Editing a nanobody against the toxin RelE

The target is RelE, the toxin of a bacterial addiction module.

Target sequence: MSWKWCFTEKSENQFRKLDKAIRKRVINKLDLWCKSEKPLNFAESLVNSELGSYRFRVGDWRIIIDVEEEMIVILSVGHRREIYK

The site spans a helical surface rich in lysine and arginine, along with neighbouring strands. The binder is a nanobody of 124 residues, which reaches it with the loops CDR1, CDR2 and CDR3.

Starting nanobody: QVQLQESGGGLVQAGGSLRLSCTTSGFTSSRSADSWFRQAPGEEREFVGAIATFIGFDDYADSVKGRFTISRDNAKNTFYLQMNSLKTEDTAVYYCAKNVGGQVTRDEDGYDYWGQGTQVTVSS

This is the structural model for those sequences.
């Protein structure tokens, strides 16, 4: 089965506030990562974080996720200077 | 069960405009990705464009960018392909497709449901 992704209501609201070019880059990366055999190889584990289980990077932007089976659940999206607050 | 049905295809002169519709039954959500693909005779099916309005996203193939626009009407459970400045190379069977989880992609394998196709023929 191939990997999939979905947004939560919180993360979709955050995503809509991104610049159009950044939105395209993030979607392109998610598509590329989910076509790979092991998408989490492109992510970092977040140890003891209430934010989520893993983090992807797209330039200065961060995508915080949880994983449910082969579904990437996007919990938050934001600039590296803001997303950890 | 989810079903998609295209309409609005036909014969049009080059330089003209045409609007295709894709009506969805058995599914109602603003959080889907809505797309159009096309297939000319002897060619592979190719991506035309997609939108995911709920996240403010659109994407179009370079060959149609600036001429084609996808929109949706949630009240009618329908999305559209507005085609302007049509060229003979736009002649194809056009298919609508939907990803019910909102996952937008250029890859046809990423879409869950498909229409049967509608013929668009652009004459010179």

Nothing here is measured in a lab: both the structures and the effect of each edit are computed predictions. Residues are numbered sequentially along each chain, not by an antibody scheme. Every trial edits the template, the best design so far, and is compared with it.

What happens with R to G at position 31 and D to T at position 58? In CDR1, R31 forms a salt bridge with the target's E12 and a hydrogen bond to its F7 backbone, while D58 in CDR2 pairs with the target's K20. The variant is expected to be a far weaker binder, with no reliable pose. Losing two salt bridges is a plausible cause.

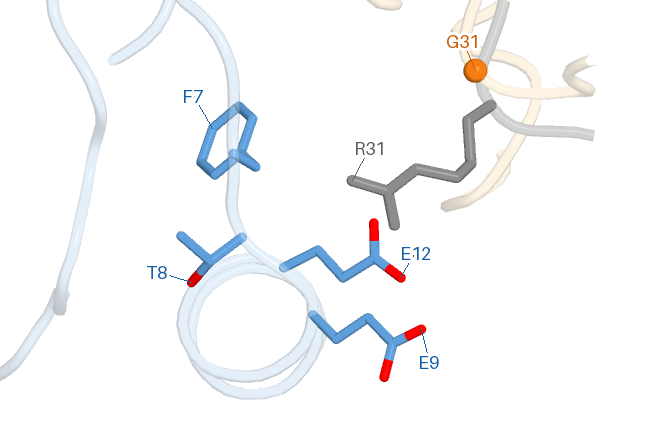
R to G at position 31, overlaid on the template's pose, with the old side chain gray, the new residue orange and target residues F7, T8, E9 and E12 blue. These views use one predicted model apiece and draw its polar contacts as dashes; the discussion ignores those that don't recur across predictions.

How do I to L at position 55 and F to M at position 57 fare? In CDR2, I55 rests against the target's F7, E12 and F15, and F57 against its R23, K24 and I27. Much weaker binding is expected, and the nanobody cannot be placed with confidence. Both replacements are hydrophobic, which suggests that shape matters at one or both positions.

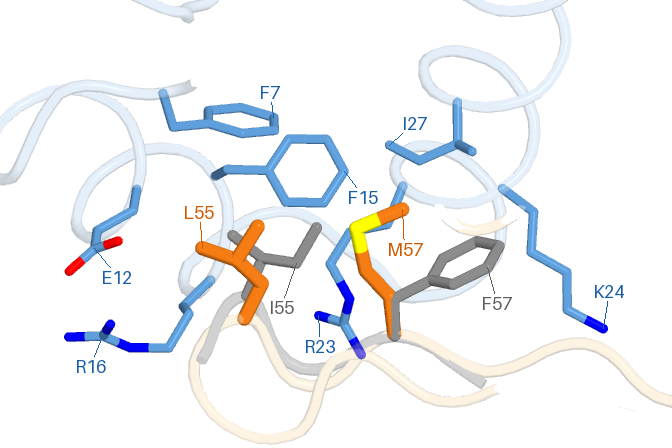
I to L at position 55 and F to M at position 57, overlaid on the template's pose near target residues F7, F15, K24 and I27.

What follows from F to I at position 54, G to S at position 56 and T to R at position 105? F54 lies against the target's E12, and the backbones of F54 and G56 hydrogen bond to its R16 and R23, respectively. T105 in CDR3 bonds to the target's D31. The prediction is a far weaker binder, without a dependable pose to show which edit is responsible.

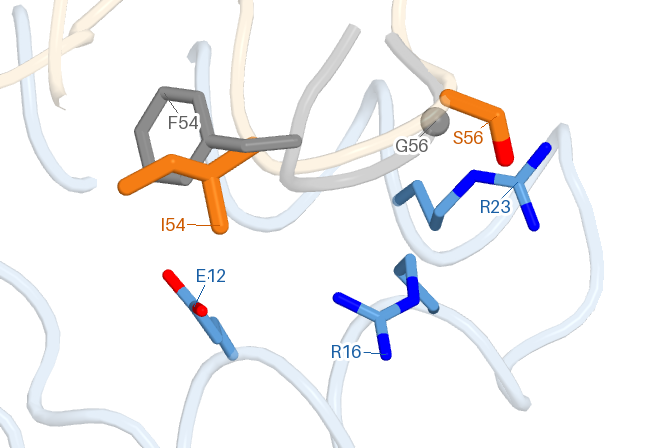
F to I at position 54 and G to S at position 56, set on the template's pose beside target residues E12, R16 and R23.

What does Q to M at position 103 do alone? This CDR3 glutamine lies along the target's strand at K4 and W5 and hydrogen bonds to the W5 backbone. The variant is expected to bind far more weakly, and its placement is uncertain. Methionine's side chain cannot replace that bond, though this need not be the cause.

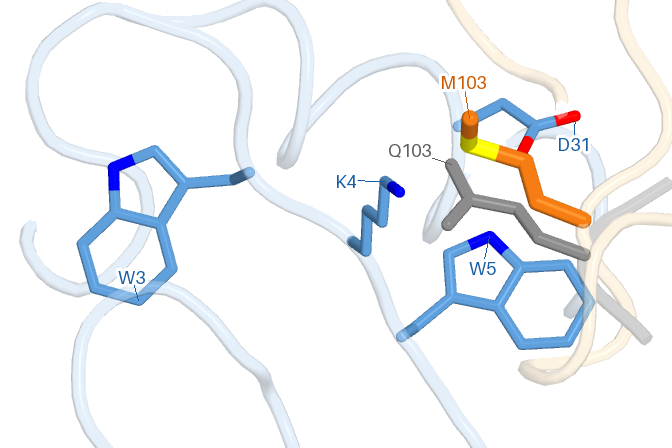
Q to M at position 103, with target residues W3, K4, W5 and D31.

What about G to R at position 101, Q to F at position 103 and R to Y at position 106? G101 grazes the target's W5 and C6, Q103 holds its K4 and W5, and R106 has no lasting partner. Expected binding is about the same. F103 keeps the packing without the hydrogen bond, and R101 nears the like charge of the target's K4. Y106 meets the target's I27 and N28 and makes a backbone hydrogen bond to its D31, while binder D59 settles against target K24. Gains and losses may cancel, and the template stays.

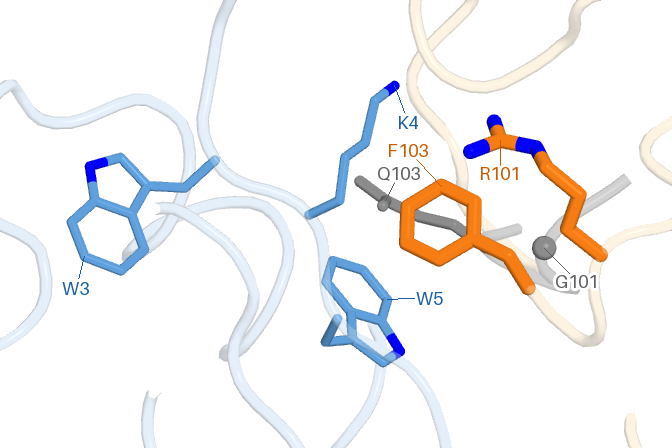
Q to F at position 103 and G to R at position 101, with target residues W3, K4 and W5.

How does CDR2 take F to Y at position 57, D to E at position 58 and D to T at position 59? F57 covers the target's R23, K24 and I27, D58 pairs with its K20, and D59 brushes its K24. A much weaker binder is expected, with no trustworthy pose. Disturbing two aspartates beside target lysines could be the cause, but no edit is isolated.

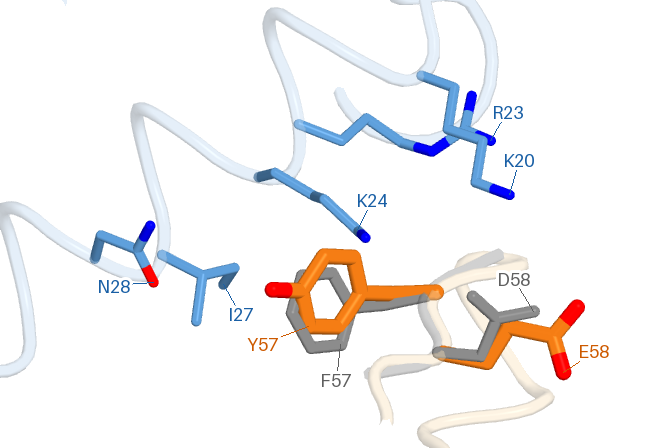
F to Y at position 57 and D to E at position 58, overlaid on the template's pose near target residues K20, K24, I27 and N28.

What comes of F to Y at position 54 and Q to A at position 103? F54 contacts the target's E12 and R16, and Q103 its K4 and W5. The variant is expected to bind about as well, so neither edit is kept. Y54 adds contact with the target's F7. A103 retains only the packing against W5, which the binder's I55 and V104 now also touch, perhaps making up for the shorter side chain.

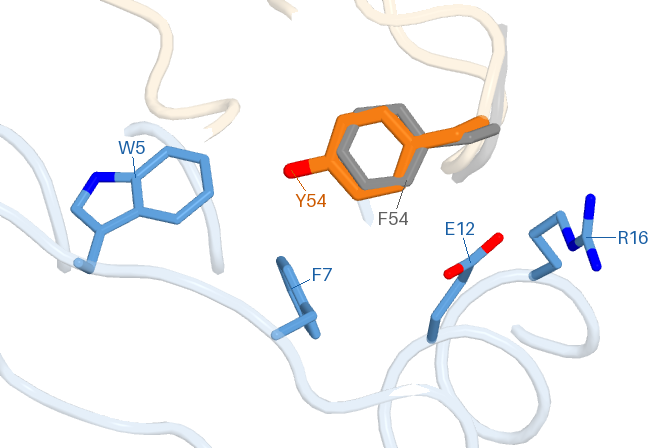
F to Y at position 54, with target residues W5, F7, E12 and R16.

Where do I to V at position 55 and T to Q at position 105 lead? I55 sits against the target's F7, E12 and F15, and T105 bonds to its D31. Predicted binding is far weaker, and no clear pose emerges. Valine may underfill the aromatic patch, or glutamine may be too long for threonine's hydrogen bond.

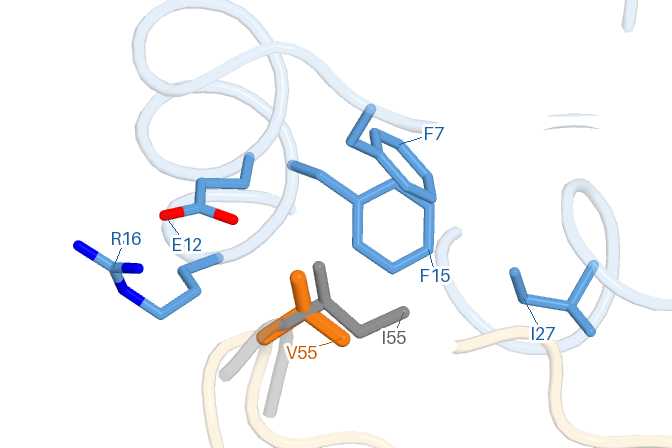
I to V at position 55, set on the template's pose among target residues F7, E12 and F15.

What is the effect of R to M at position 31, F to Y at position 57 and Q to V at position 103? On the target, R31 engages F7 and E12, F57 covers R23, K24 and I27, and Q103 meets K4 and W5. This is expected to be a far weaker binder, with its position unresolved. The lost arginine charge is one suspect, but all three loops change together.

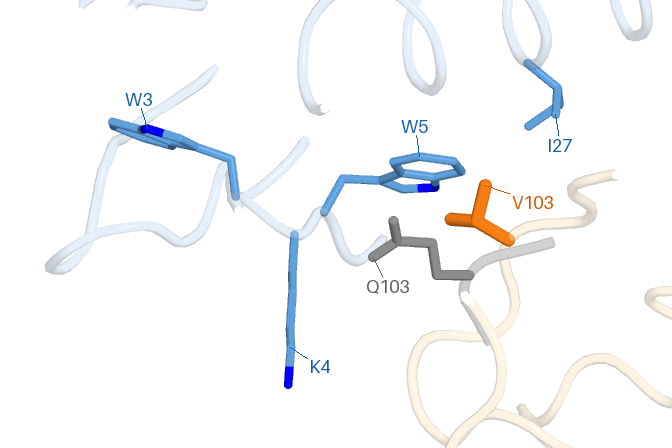
Q to V at position 103, overlaid on the template's pose near target residues W3, K4, W5 and I27.

What if the only edit is D to R at position 58? The aspartate forms a salt bridge with the target's K20. Expected binding weakens sharply, leaving no reliable pose. The likely reason is that a positive side chain now faces an already positive stretch of helix.

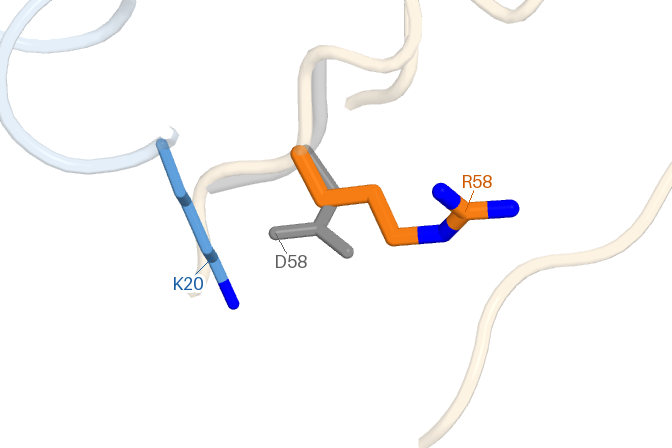
D to R at position 58, set on the template's pose beside target residue K20.

Does R to T at position 106 matter? The arginine makes no consistent contact with the target. The variant is expected to be neither stronger nor weaker as a binder, and the template is unchanged. T106 only skims the target's D31 and K35, apparently too lightly to count.

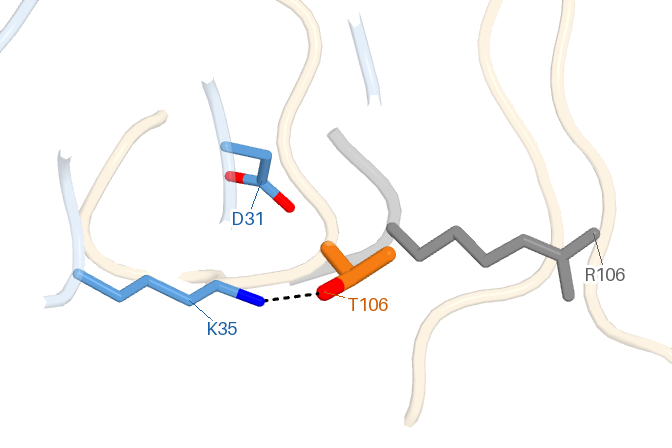
R to T at position 106, with target residues D31 and K35.

How does G to I at position 101 turn out? The glycine just reaches the target's W5 and C6. This variant is expected to be a stronger binder and becomes the template. I101 lies against the target's K4 and M71, and binder V104 gains contact with target W5. Isoleucine probably covers nonpolar surface on the methionine and the lysine's carbon chain that glycine leaves bare.

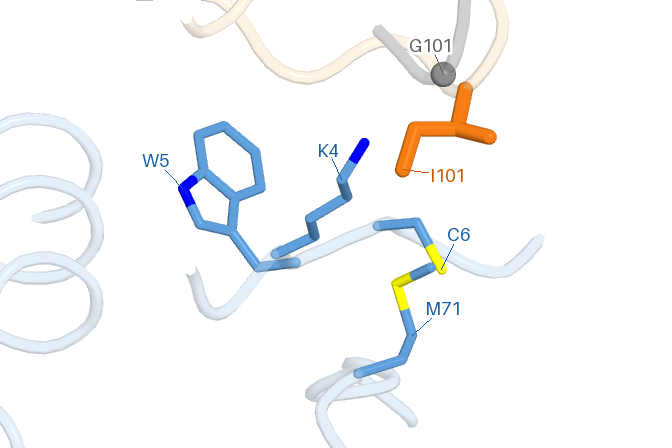
G to I at position 101, with target residues K4, W5, C6 and M71.

What do R to L at position 31 and D to Y at position 58 bring? In this template, R31 pairs with the target's E12, while D58 only brushes its K20 and K24. The expectation is a far weaker binder that cannot be firmly placed. Both edits remove a charge opposite to that of the nearby target surface, which may explain it.

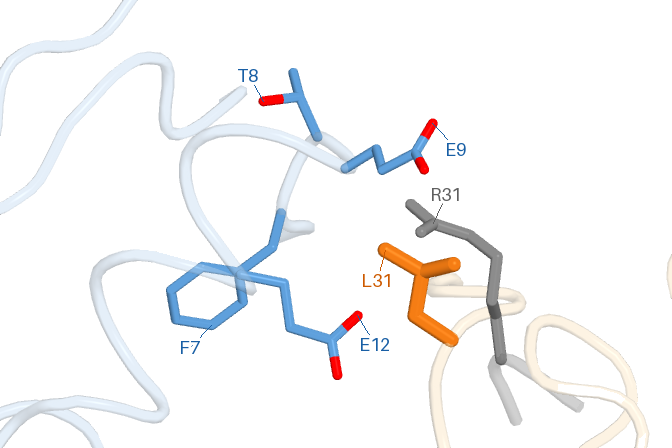
R to L at position 31, with target residues F7, T8, E9 and E12.

What happens with D to R at position 59 and I to D at position 101? D59 now forms a salt bridge with the target's K24, and I101 covers its K4 and M71. Binding is expected to be much weaker, and the pose is in doubt. Arginine may repel K24, aspartate may forfeit the nonpolar contact, or both.

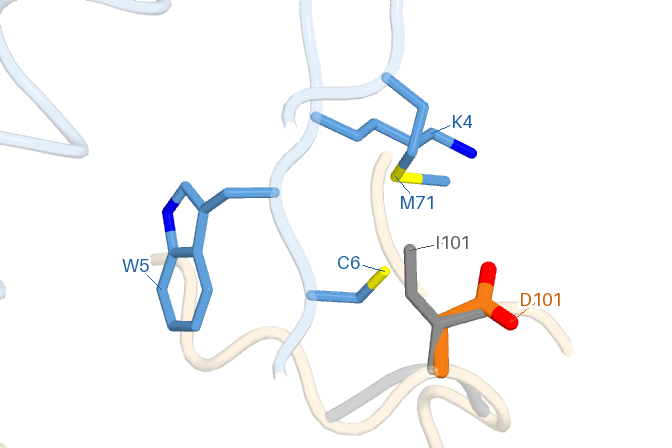
I to D at position 101, with target residues K4, W5, C6 and M71.

How about F to I at position 54, G to W at position 56 and D to W at position 58? F54 leans on the target's E12, the G56 backbone bonds to its R23, and D58 grazes its K20 and K24. A far weaker binder is predicted, with no settled pose. Two tryptophans may crowd the helix, though the lost ring at 54 or charge at 58 could also matter.

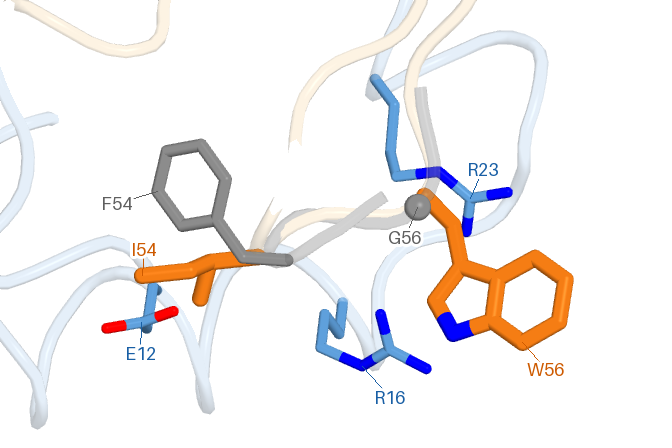
F to I at position 54 and G to W at position 56, overlaid on the template's pose near target residues E12, R16 and R23.

What does Q to M at position 103 do with I101 in place? The glutamine still lies along the target's K4 and W5, bonded to the W5 backbone. The variant is again expected to be a far weaker binder. No dependable pose is available to explain why.

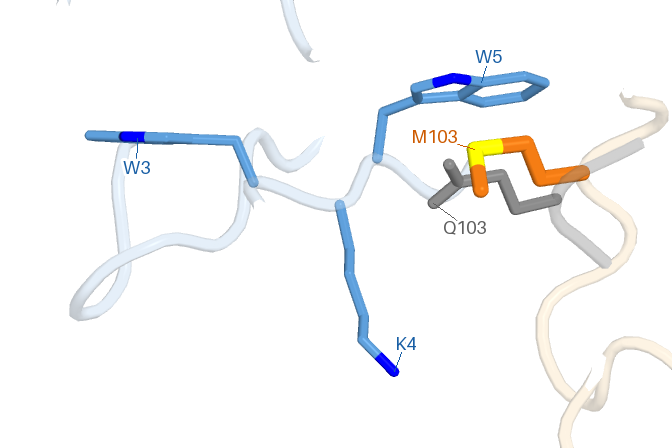
Q to M at position 103, set on the template's pose beside target residues W3, K4 and W5.

What results from F to Y at position 54, F to Y at position 57 and R to T at position 106? F54 touches the target's E12, F57 its K24 and I27, and R106 nothing steadily. A stronger binder is expected, and all three edits enter the template. Y54 adds packing against the target's F7 and a backbone hydrogen bond to its R16. Y57 bonds to the target's N28 and T106 to its K35, while binder V104 loses contact with target W5 and I27. Adding hydrogen bonds while keeping the rings probably helps, but no single edit can be credited.

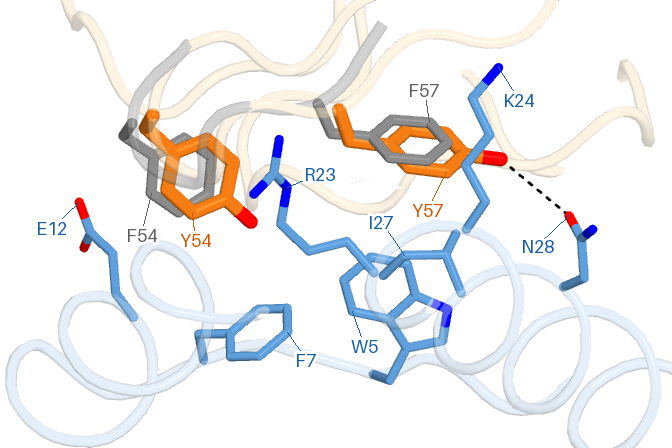
F to Y at positions 54 and 57, with target residues F7, E12, K24, I27 and N28.

What does the reversal, T to R at position 106, show? The threonine hydrogen bonds to the target's K35. Predicted binding is essentially unchanged, so the template keeps T106. Arginine finds no steady partner, suggesting that this bond is dispensable and the preceding gain owes more to one or both tyrosines.

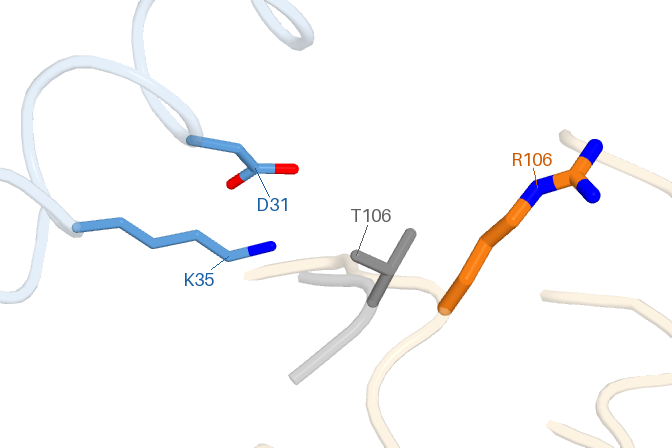
T to R at position 106, with target residues D31 and K35.

How do Q to M at position 103 and D to N at position 109 fare together? Q103 rests on the target's K4 and W5 and bonds to the W5 backbone, while D109 in CDR3 has no stable target contact. The variant is expected to be a stronger binder, and both edits are kept. M103 retains the packing without the bond, N109 has no steady partner either, and binder T106 gains a backbone hydrogen bond to target D31. These contacts do not explain why methionine fares so differently here. The neutral residue at 109 or the template's newer edits may change how the loop sits.

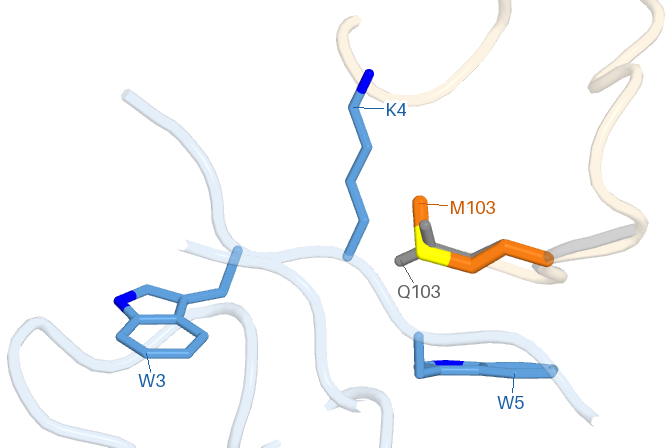
Q to M at position 103, with target residues W3, K4 and W5.

This design is the best overall. It carries Y54, Y57, I101, M103, T106 and N109, has a confidently predicted interface, and is expected to be a far stronger binder than the start.

Final nanobody: QVQLQESGGGLVQAGGSLRLSCTTSGFTSSRSADSWFRQAPGEEREFVGAIATYIGYDDYADSVKGRFTISRDNAKNTFYLQMNSLKTEDTAVYYCAKNVIGMVTTDENGYDYWGQGTQVTVSS

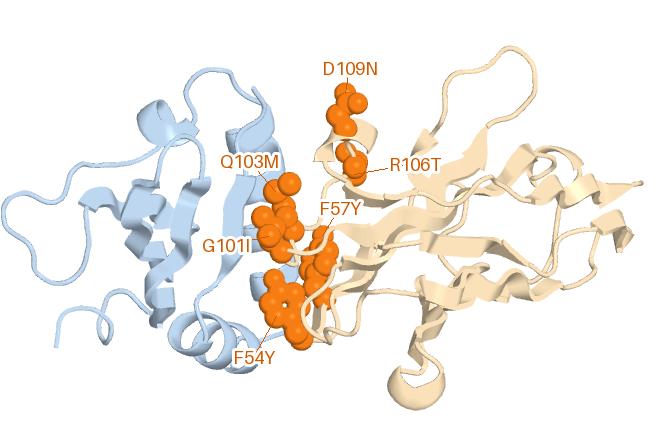
The whole final complex, with the target pale blue, the binder pale orange and the side chains that differ from the start as orange spheres.

What, then, does this target want from a binder? Along the helical surface, the predictions favor complementary charges: arginine at 31 for the target's E12, and aspartates at 58 and 59 near its K20 and K24. Between these, they favor isoleucine at 55 against the target's F7 and F15, glycine at 56 beside its R23, and aromatic rings at 54 and 57, best as tyrosines reaching its F7 and N28. Most of these preferences are inferred from combined edits.

In CDR3, the clearest predicted gain is hydrophobic isoleucine at 101, against the target's K4 and M71. Threonine at 105 supplies a hydrogen bond to the target's D31, while 106 accepts either threonine or arginine. Position 103 covers the target's W5, but its preference depends on context: methionine is favored only in the design that also has N109, T106 and both tyrosines, and is strongly disfavored as a lone edit to the earlier templates.

The predictions argue most directly against a positive charge at 58. With less certainty, they also argue against removing the arginine at 31, replacing the rings at 54 and 57 with nonaromatic side chains, reshaping 55, enlarging 56 or 105, and placing arginine at 59 or aspartate at 101.